User: A phenylalanine is the lone aromatic residue on the helical stretch of target at this site, flanked by methionines and charged side chains. The target is the Thermotogae nucleoid-associated protein ENF81_10970.

Target sequence: MAKKFRGLGGRNFSSKNINKLLKEAQKMQEEFKQKMEELEEKLENLEIEKSVGGGAVVIKMNGHYKVKEIKIDPDLLKEDPEMINDLLIAAFNDAVEEAKRIHDEEVKKINPSIDGEGLGLPDII

Starting binder, a 65-residue minibinder: SEVLLSAARVRFGLAFADRLYRALMRHVERAAAEGEDAGVTARYRRLVEDYHRNFTREILARERP

Structure prediction before any mutation:
Amino acid sequence: MAKKFRGLGGRNFSSKNINKLLKEAQKMQEEFKQKMEELEEKLENLEIEKSVGGGAVVIKMNGHYKVKEIKIDPDLLKEDPEMINDLLIAAFNDAVEEAKRIHDEEVKKINPSIDGEGLGLPDII
Amino acid sequence: SEVLLSAARVRFGLAFADRLYRALMRHVERAAAEGEDAGVTARYRRLVEDYHRNFTREILARERP
Repeated sequence: MAKKFRGLGGRNFSSKNINKLLKEAQKMQEEFKQKMEELEEKLENLEIEKSVGGGAVVIKMNGHYKVKEIKIDPDLLKEDPEMINDLLIAAFNDAVEEAKRIHDEEVKKINPSIDGEGLGLPDII
Repeated sequence: SEVLLSAARVRFGLAFADRLYRALMRHVERAAAEGEDAGVTARYRRLVEDYHRNFTREILARERP
């Protein structure tokens, strides 16, 4: 039987402690999955609105890049199609860039809840 | 499209899974270096590998097909 010290700091790791570490790792995995699910729902419900041409073109998009609405001023519809196309390109590109920015910021907020102790795994040696 | 968001989610998840794998394996290898029974240590290496494989597979499969 291998001798294990009890009650001394810096004890060697034992098989009982690996099961505890695996359970703690599983909890962290579930927290991460939950945070990712919350992010997905937040992005789905996000509303990004971009207005270009002084309001002549307005688009709405969510954080998943789904276009929800396009409004074009009726007076613009009397102009040539190339002008309309240019305004639409500008509005979509602006909306996509904002969606990317918001996604990056939200992902940065999803740190696993490792409150300063790394993974928080106990040193049970 | 959903593809772009899925790729970022997968990359972030795989980085987390890698950090977790490294931390768990570090504990197992420390125990081996300090004299833990080789059979026990080998069993726990397999458990950590299986856990990592399953978690990675879950991340790659997407939670929303």

How are mutations to this binder judged?

Model: Each candidate is compared with the template, the best design so far. Structures and outcomes alike come from computational prediction, not from measurement.

User: Binder Leu5 rests on target His64 and Tyr65, His27 on target Leu21, and Tyr44 on target Ser15 and Ile18. Does L5F/H27L/Y44A favour or disfavour binding?

Model: Neither, by prediction. Phe5 meets target Glu40, Leu43, His64 and His103, Leu27 keeps Leu21, and Ala44 touches Phe13 and Ile18. New packing may offset Tyr44's lost hydrogen bond to the Ser15 backbone.

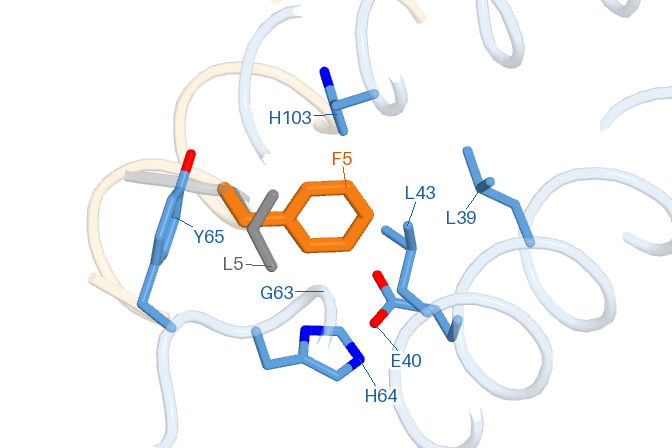
L5F near target Glu40, His64 and His103, with the old side chain gray, the new orange and target residues blue. Each close-up shows one of several predicted models, with close polar atoms joined by dashes; the text follows the consensus of the predictions, so the two can differ.

User: Binder Tyr51 hydrogen-bonds to target Gln29 and the Ala25 backbone, Phe55 lies against that glutamine, and Glu34 has no steady partner. Does E34D/Y51H/F55L weaken binding?

Model: Yes, it is predicted to, and no reliable pose emerges. Shrinking both aromatics may leave the target helix poorly covered.

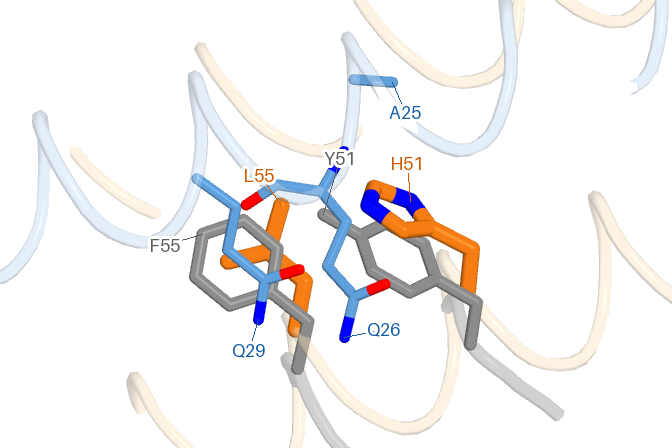
Y51H and F55L beside target Ala25, Gln26 and Gln29.

User: Binder Phe12 touches target Val107, Phe55 touches target Gln29, and Arg30 has no lasting contact. Does F12V/R30E/F55L push affinity up or down?

Model: Down, in the prediction, with the binder's placement uncertain. F55L recurs from the previous candidate, making it a suspect, though it is never isolated.

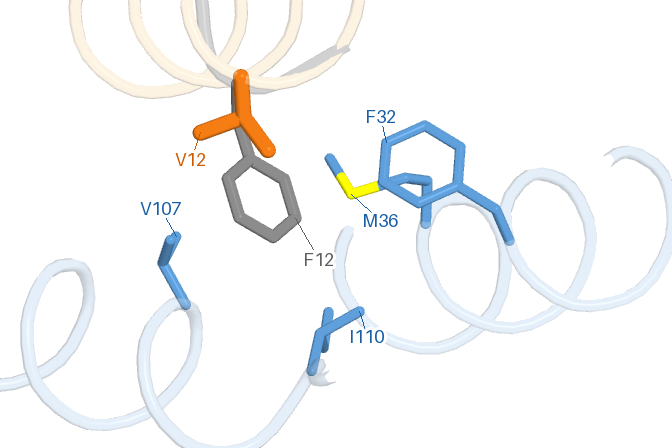
F12V laid onto the template's pose, near target Phe32, Met36 and Val107.

User: Binder Ala23 meets target Leu119, while Glu58 hydrogen-bonds to target Gln29 and pairs with Lys33. Which way does affinity move with A23E/E58D?

Model: Predicted affinity stays put, although the pose shifts. Glu23 lies against target Leu121, and Asp58 keeps the Lys33 salt bridge, so the bond to Gln29 looks dispensable.

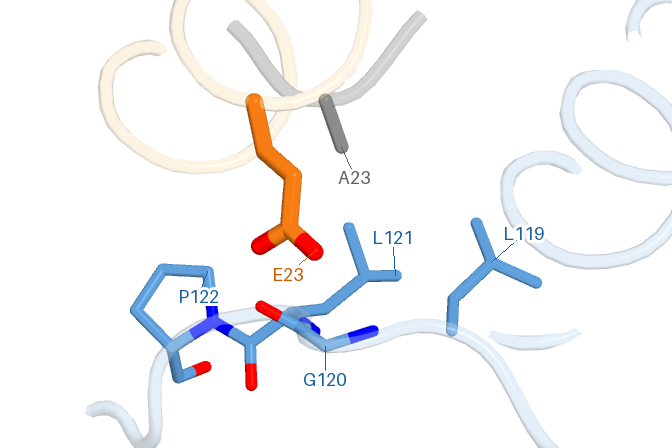
A23E beside target Leu119 and Leu121.

User: Binder Leu24 nestles among target Leu21, Leu22, Ala25 and Leu121, and Arg19 grazes target Pro112, Ile114 and Leu119. How does R19E/L24W look for binding?

Model: Poor: predicted binding deteriorates, without a dependable pose. Tryptophan may overfill the leucine's niche, though the charge reversal could also contribute.

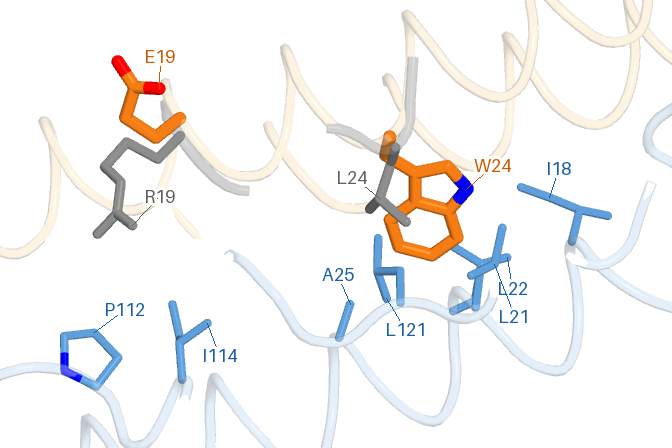
L24W and R19E laid onto the template's pose, near target Leu21, Leu22 and Ile114.

User: Binder Phe12 sits on target Val107, Leu20 on target Ala25 and Leu119, and Glu34 is unengaged. Summarise the consequence of F12M/L20F/E34Q.

Model: Reduced binding is predicted, and the complex is poorly defined. A rigid ring at 20 may fit badly against the target helix, but the mutations cannot be separated.

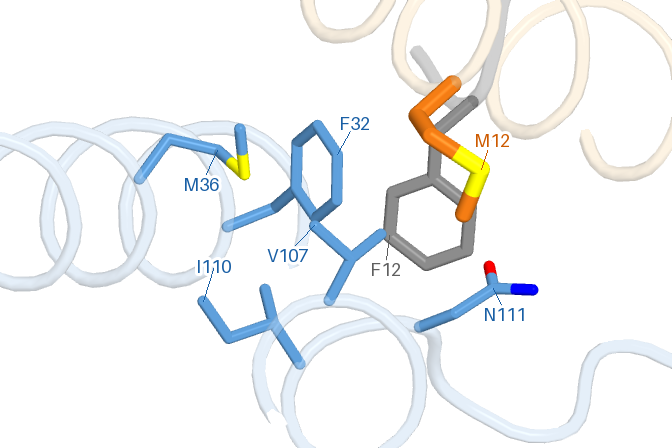
F12M near target Phe32, Met36 and Val107.

User: Binder Ala8 brushes target His103, Phe12 contacts target Val107, and Tyr44 contacts target Ser15 and Ile18. Does A8S/F12T/Y44D favour or disfavour binding?

Model: It strongly favours predicted binding and becomes the template. Ser8 hydrogen-bonds to target His103, and Thr12 reaches Phe32 and Met36 as well as Val107. Binder Asp44 and Val48 both touch target Ile18. Smaller side chains may let the helices settle closer, although the similarly sized Val12 appears in a poorer candidate, so size alone is no explanation.

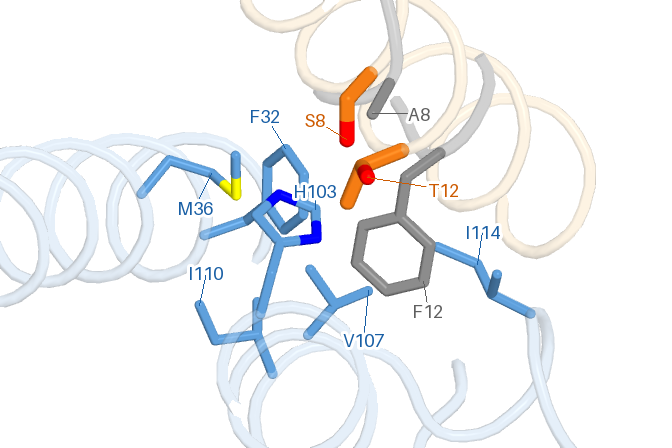
F12T and A8S near target Phe32, Met36, His103 and Val107.

User: Binder Phe16 now contacts target Met28, Gln29, Phe32 and Asn111, Arg19 hydrogen-bonds to that asparagine, and Glu36 touches target Phe13. Does F16Y/R19K/E36Q weaken binding?

Model: No, modelled binding looks unaffected. Tyr16 stays on target Phe32 and hydrogen-bonds to the Met28 backbone, Lys19 lies along Ile114 and Leu121, and Gln36 only skims Phe13. Keeping both the ring and the positive charge probably preserves the fit.

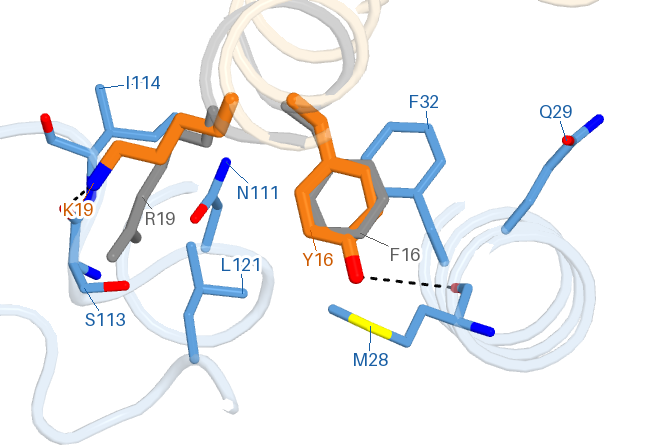
R19K and F16Y near target Met28, Phe32, Asn111 and Ile114.

User: Binder Arg9 forms a salt bridge with target Glu40, and Gly13 grazes target Phe32. Does R9L/G13S push affinity up or down?

Model: Up, by prediction, and this becomes the template. Leu9 packs against target Met36, Leu39 and Glu40, while Ser13 makes only glancing contact. The pose shifts, moving binder Leu5 from target His64 and Tyr65 to Met36 and Glu40. This greasy patch seems to reward a nonpolar side chain over an ion pair.

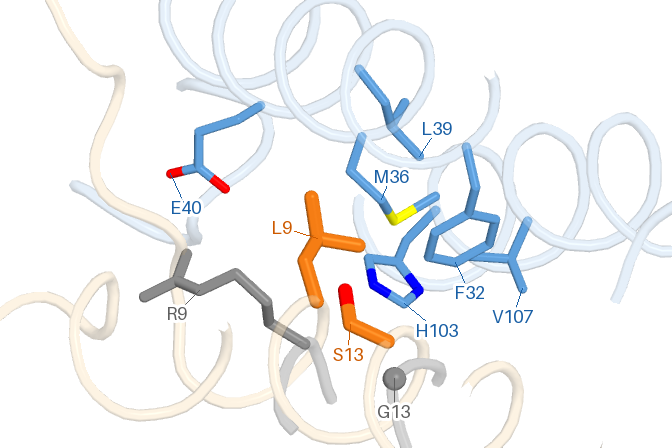
R9L and G13S near target Phe32, Met36, Leu39 and Glu40.

User: Binder Tyr51 and Glu58 hydrogen-bond to target Gln29, and Arg64 pairs with target Glu40 and Glu44. Which way does affinity move with Y51F/E58N/R64F?

Model: Downward, as modelled. Phe51 keeps its packing on target Leu22, Ala25 and Gln26 but loses its hydrogen bonds, Asn58 hardly reaches Gln29, and Phe64 finds no partner. Binder Ser6 also releases target Glu40. The combined polar losses probably explain it.

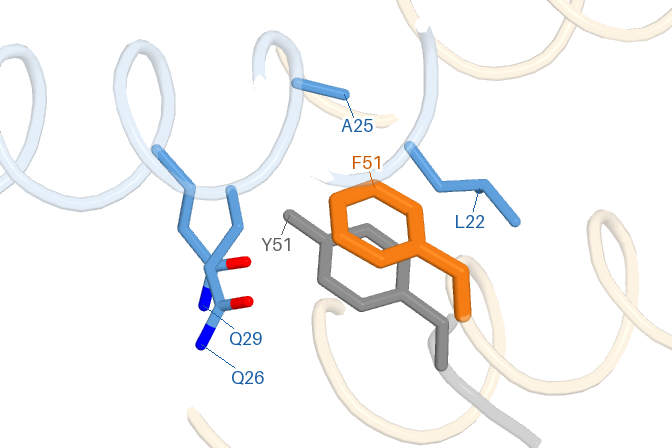
Y51F beside target Leu22, Ala25, Gln26 and Gln29.

User: Binder Ser6 hydrogen-bonds to target Glu40, Ser13 skims target Phe32 and Met36, and Phe16 contacts target Met28, Phe32 and Ile125. How does S6A/S13D/F16N look?

Model: Very poor: predicted binding drops sharply and the pose shifts. Ala6 loses Glu40, while Asp13 and Asn16 both press on target Phe32. Placing polar groups against that ring is probably costly.

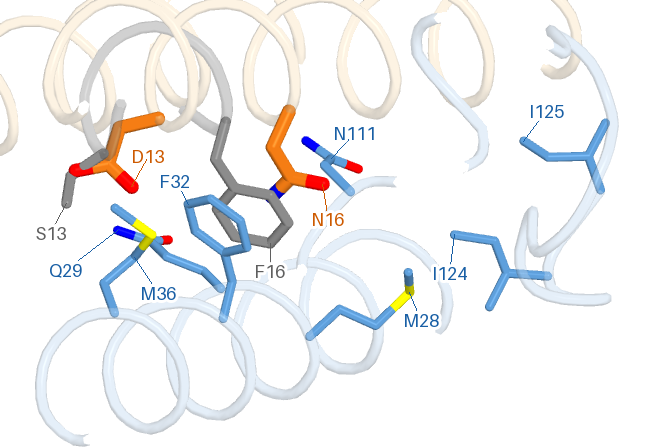
F16N and S13D near target Met28, Phe32 and Met36.

User: Binder Glu36 has no steady partner now, Arg62 pairs with target Glu37 but sits near Lys33, and Arg64 pairs with target Glu40 and Glu44. Summarise the consequence of E36M/R62Q/R64K.

Model: Enhanced binding is predicted, making this the template. Binder Met36 touches target Ser14, Gln62 hydrogen-bonds to Glu37, and Lys64 keeps the Glu40 salt bridge. Neutral glutamine plausibly relieves repulsion from target Lys33.

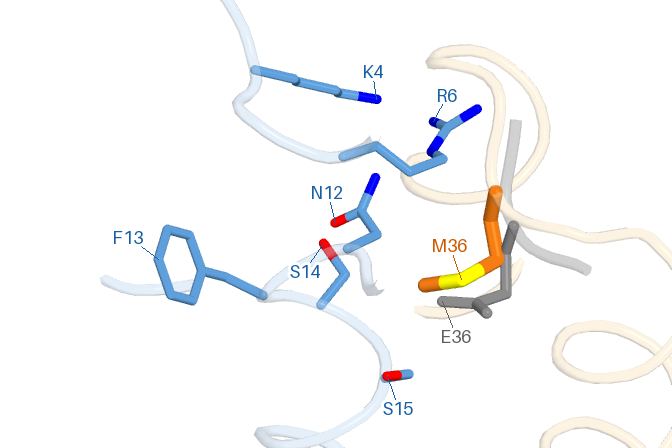
E36M near target Phe13, Ser14 and Ser15.

User: Binder Leu5 covers target Met36, Glu37 and Glu40, Phe16 covers target Met28 and Phe32, and Leu47 brushes target Ile18, Asn19 and Leu22. Does L5V/F16L/L47I favour or disfavour binding?

Model: It disfavours predicted binding. Val5 loses target Glu37, Leu16 trades Met28 for Pro112, and Ile47 settles on Leu22. The smaller side chains at 5 and 16 likely cover the helix less well.

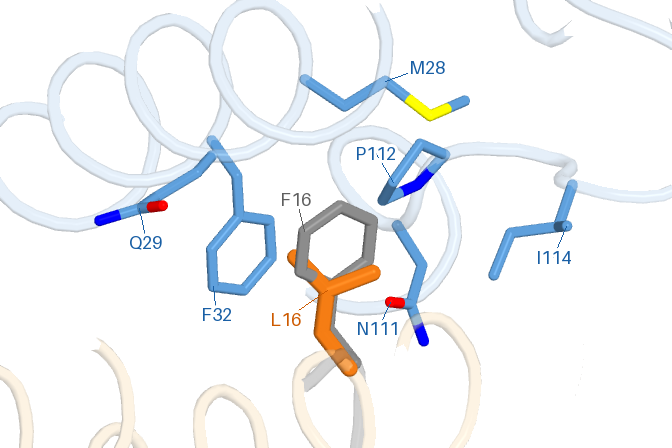
F16L near target Met28, Phe32 and Pro112.

User: Binder Leu20 sits against target Ala25 and Leu119, Glu34 pairs with target Lys4, and Lys64 with target Glu40. Does L20D/E34F/K64Y weaken binding?

Model: Yes, severely in the prediction, and no trustworthy pose remains. The likely causes are a charge placed in a hydrophobic spot and the removal of salt bridges.

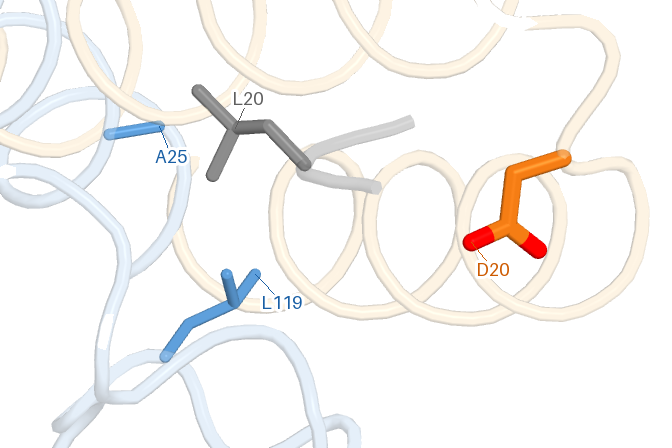
L20D laid onto the template's pose, beside target Ala25 and Leu119.

User: Binder Leu5 and Leu9 pack around target Met36 and Glu40, and Leu20 against target Ala25 and Leu119. Does L5R/L9M/L20F push affinity up or down?

Model: Far down, by prediction. Arg5 keeps only target Glu40, Met9 loses His103, and Phe20 moves to Met28 and Gln29, while binder Phe16 loses Met28. The new ring may displace its neighbour, which would fit the earlier L20F result.

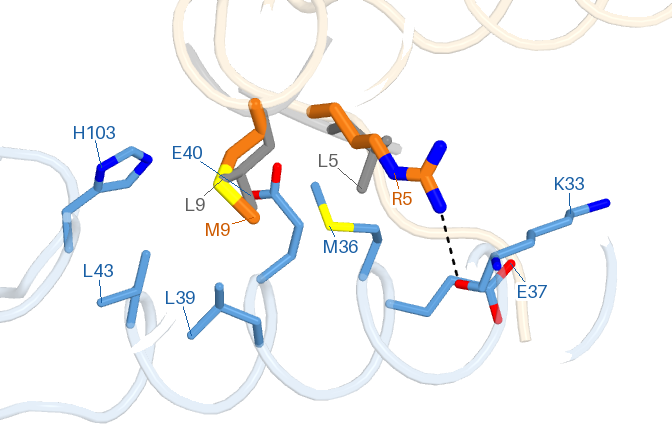
L9M and L5R near target Met36, Leu39, Glu40 and His103.

User: Binder Leu5 lies on target Met36, Glu37 and Glu40, the binder's own Met36 touches target Ser14, and Gln62 hydrogen-bonds to target Glu37. Which way does affinity move with L5A/M36F/Q62R?

Model: Downward, as computed. Ala5 scarcely reaches target Glu40, although Phe36 finds Phe5 and Phe13, and Arg62 pairs with Glu37. Lost packing at 5 may outweigh those gains.

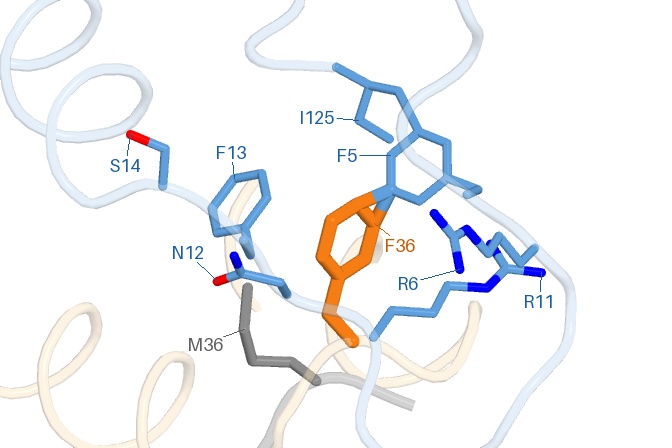
M36F near target Phe5, Phe13 and Ser14.

User: Binder Met36 touches target Ser14, Tyr51 spans target Leu22 to Gln29, and Phe55 leans on that glutamine. How does M36H/Y51K/F55T look?

Model: Unremarkable, with predicted binding unchanged. His36 meets target Phe13, Lys51 lies along Leu22, Ala25 and Gln26, and Thr55 keeps Gln29. Lysine's long chain apparently replaces the ring's packing. So neither aromatic nor Tyr51's hydrogen bonding is essential, and the contacts leave the earlier Y51H and F55L results unexplained.

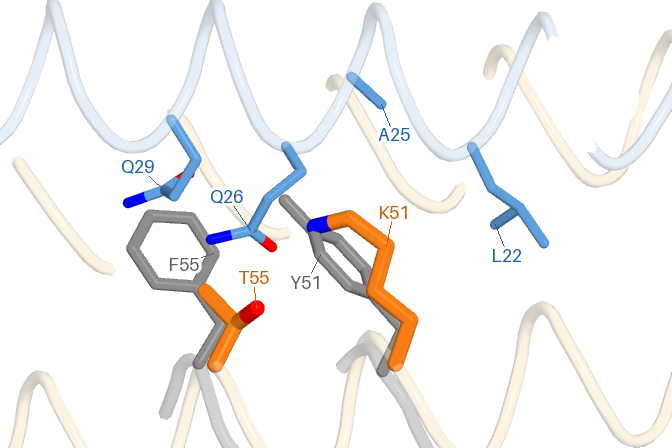
Y51K and F55T beside target Leu22, Ala25, Gln26 and Gln29.

User: Which design is best overall?

Model: The one carrying A8S/R9L/F12T/G13S/E36M/Y44D/R62Q/R64K, predicted to bind far better than the start, with a confidently modelled interface.

Final sequence: SEVLLSASLVRTSLAFADRLYRALMRHVERAAAEGMDAGVTARDRRLVEDYHRNFTREILAQEKP

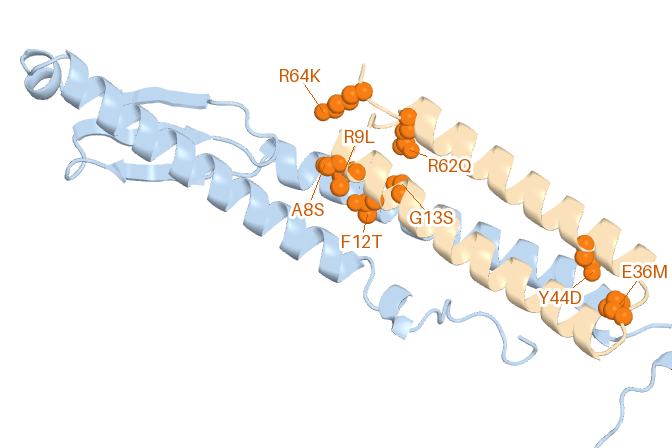
The final complex, target pale blue and binder pale orange, with side chains that differ from the start as orange spheres.

User: What does this target want from a binder?

Model: Mutations come in groups, so single-position preferences are inferences. The predictions favour hydrophobic cover along the target helix: binder leucines at 5 and 9 around target Met36, an aromatic at 16 against target Met28 and Phe32, and leucines at 20 and 24 around target Ala25.

They also favour small hydroxyl side chains, with binder Ser8 at target His103 and Thr12 at target Met36. At the acidic end, they favour binder Ser6 and a positive residue at 64 facing target Glu40, with neutral Gln62 at target Glu37. Binder positions 36, 44, 51 and 55 accept some quite different side chains.

They argue against shrinking or charging binder position 5, removing the ring at 16, putting an acid at 13 or 20, and placing aromatics at 20, 24 or 64.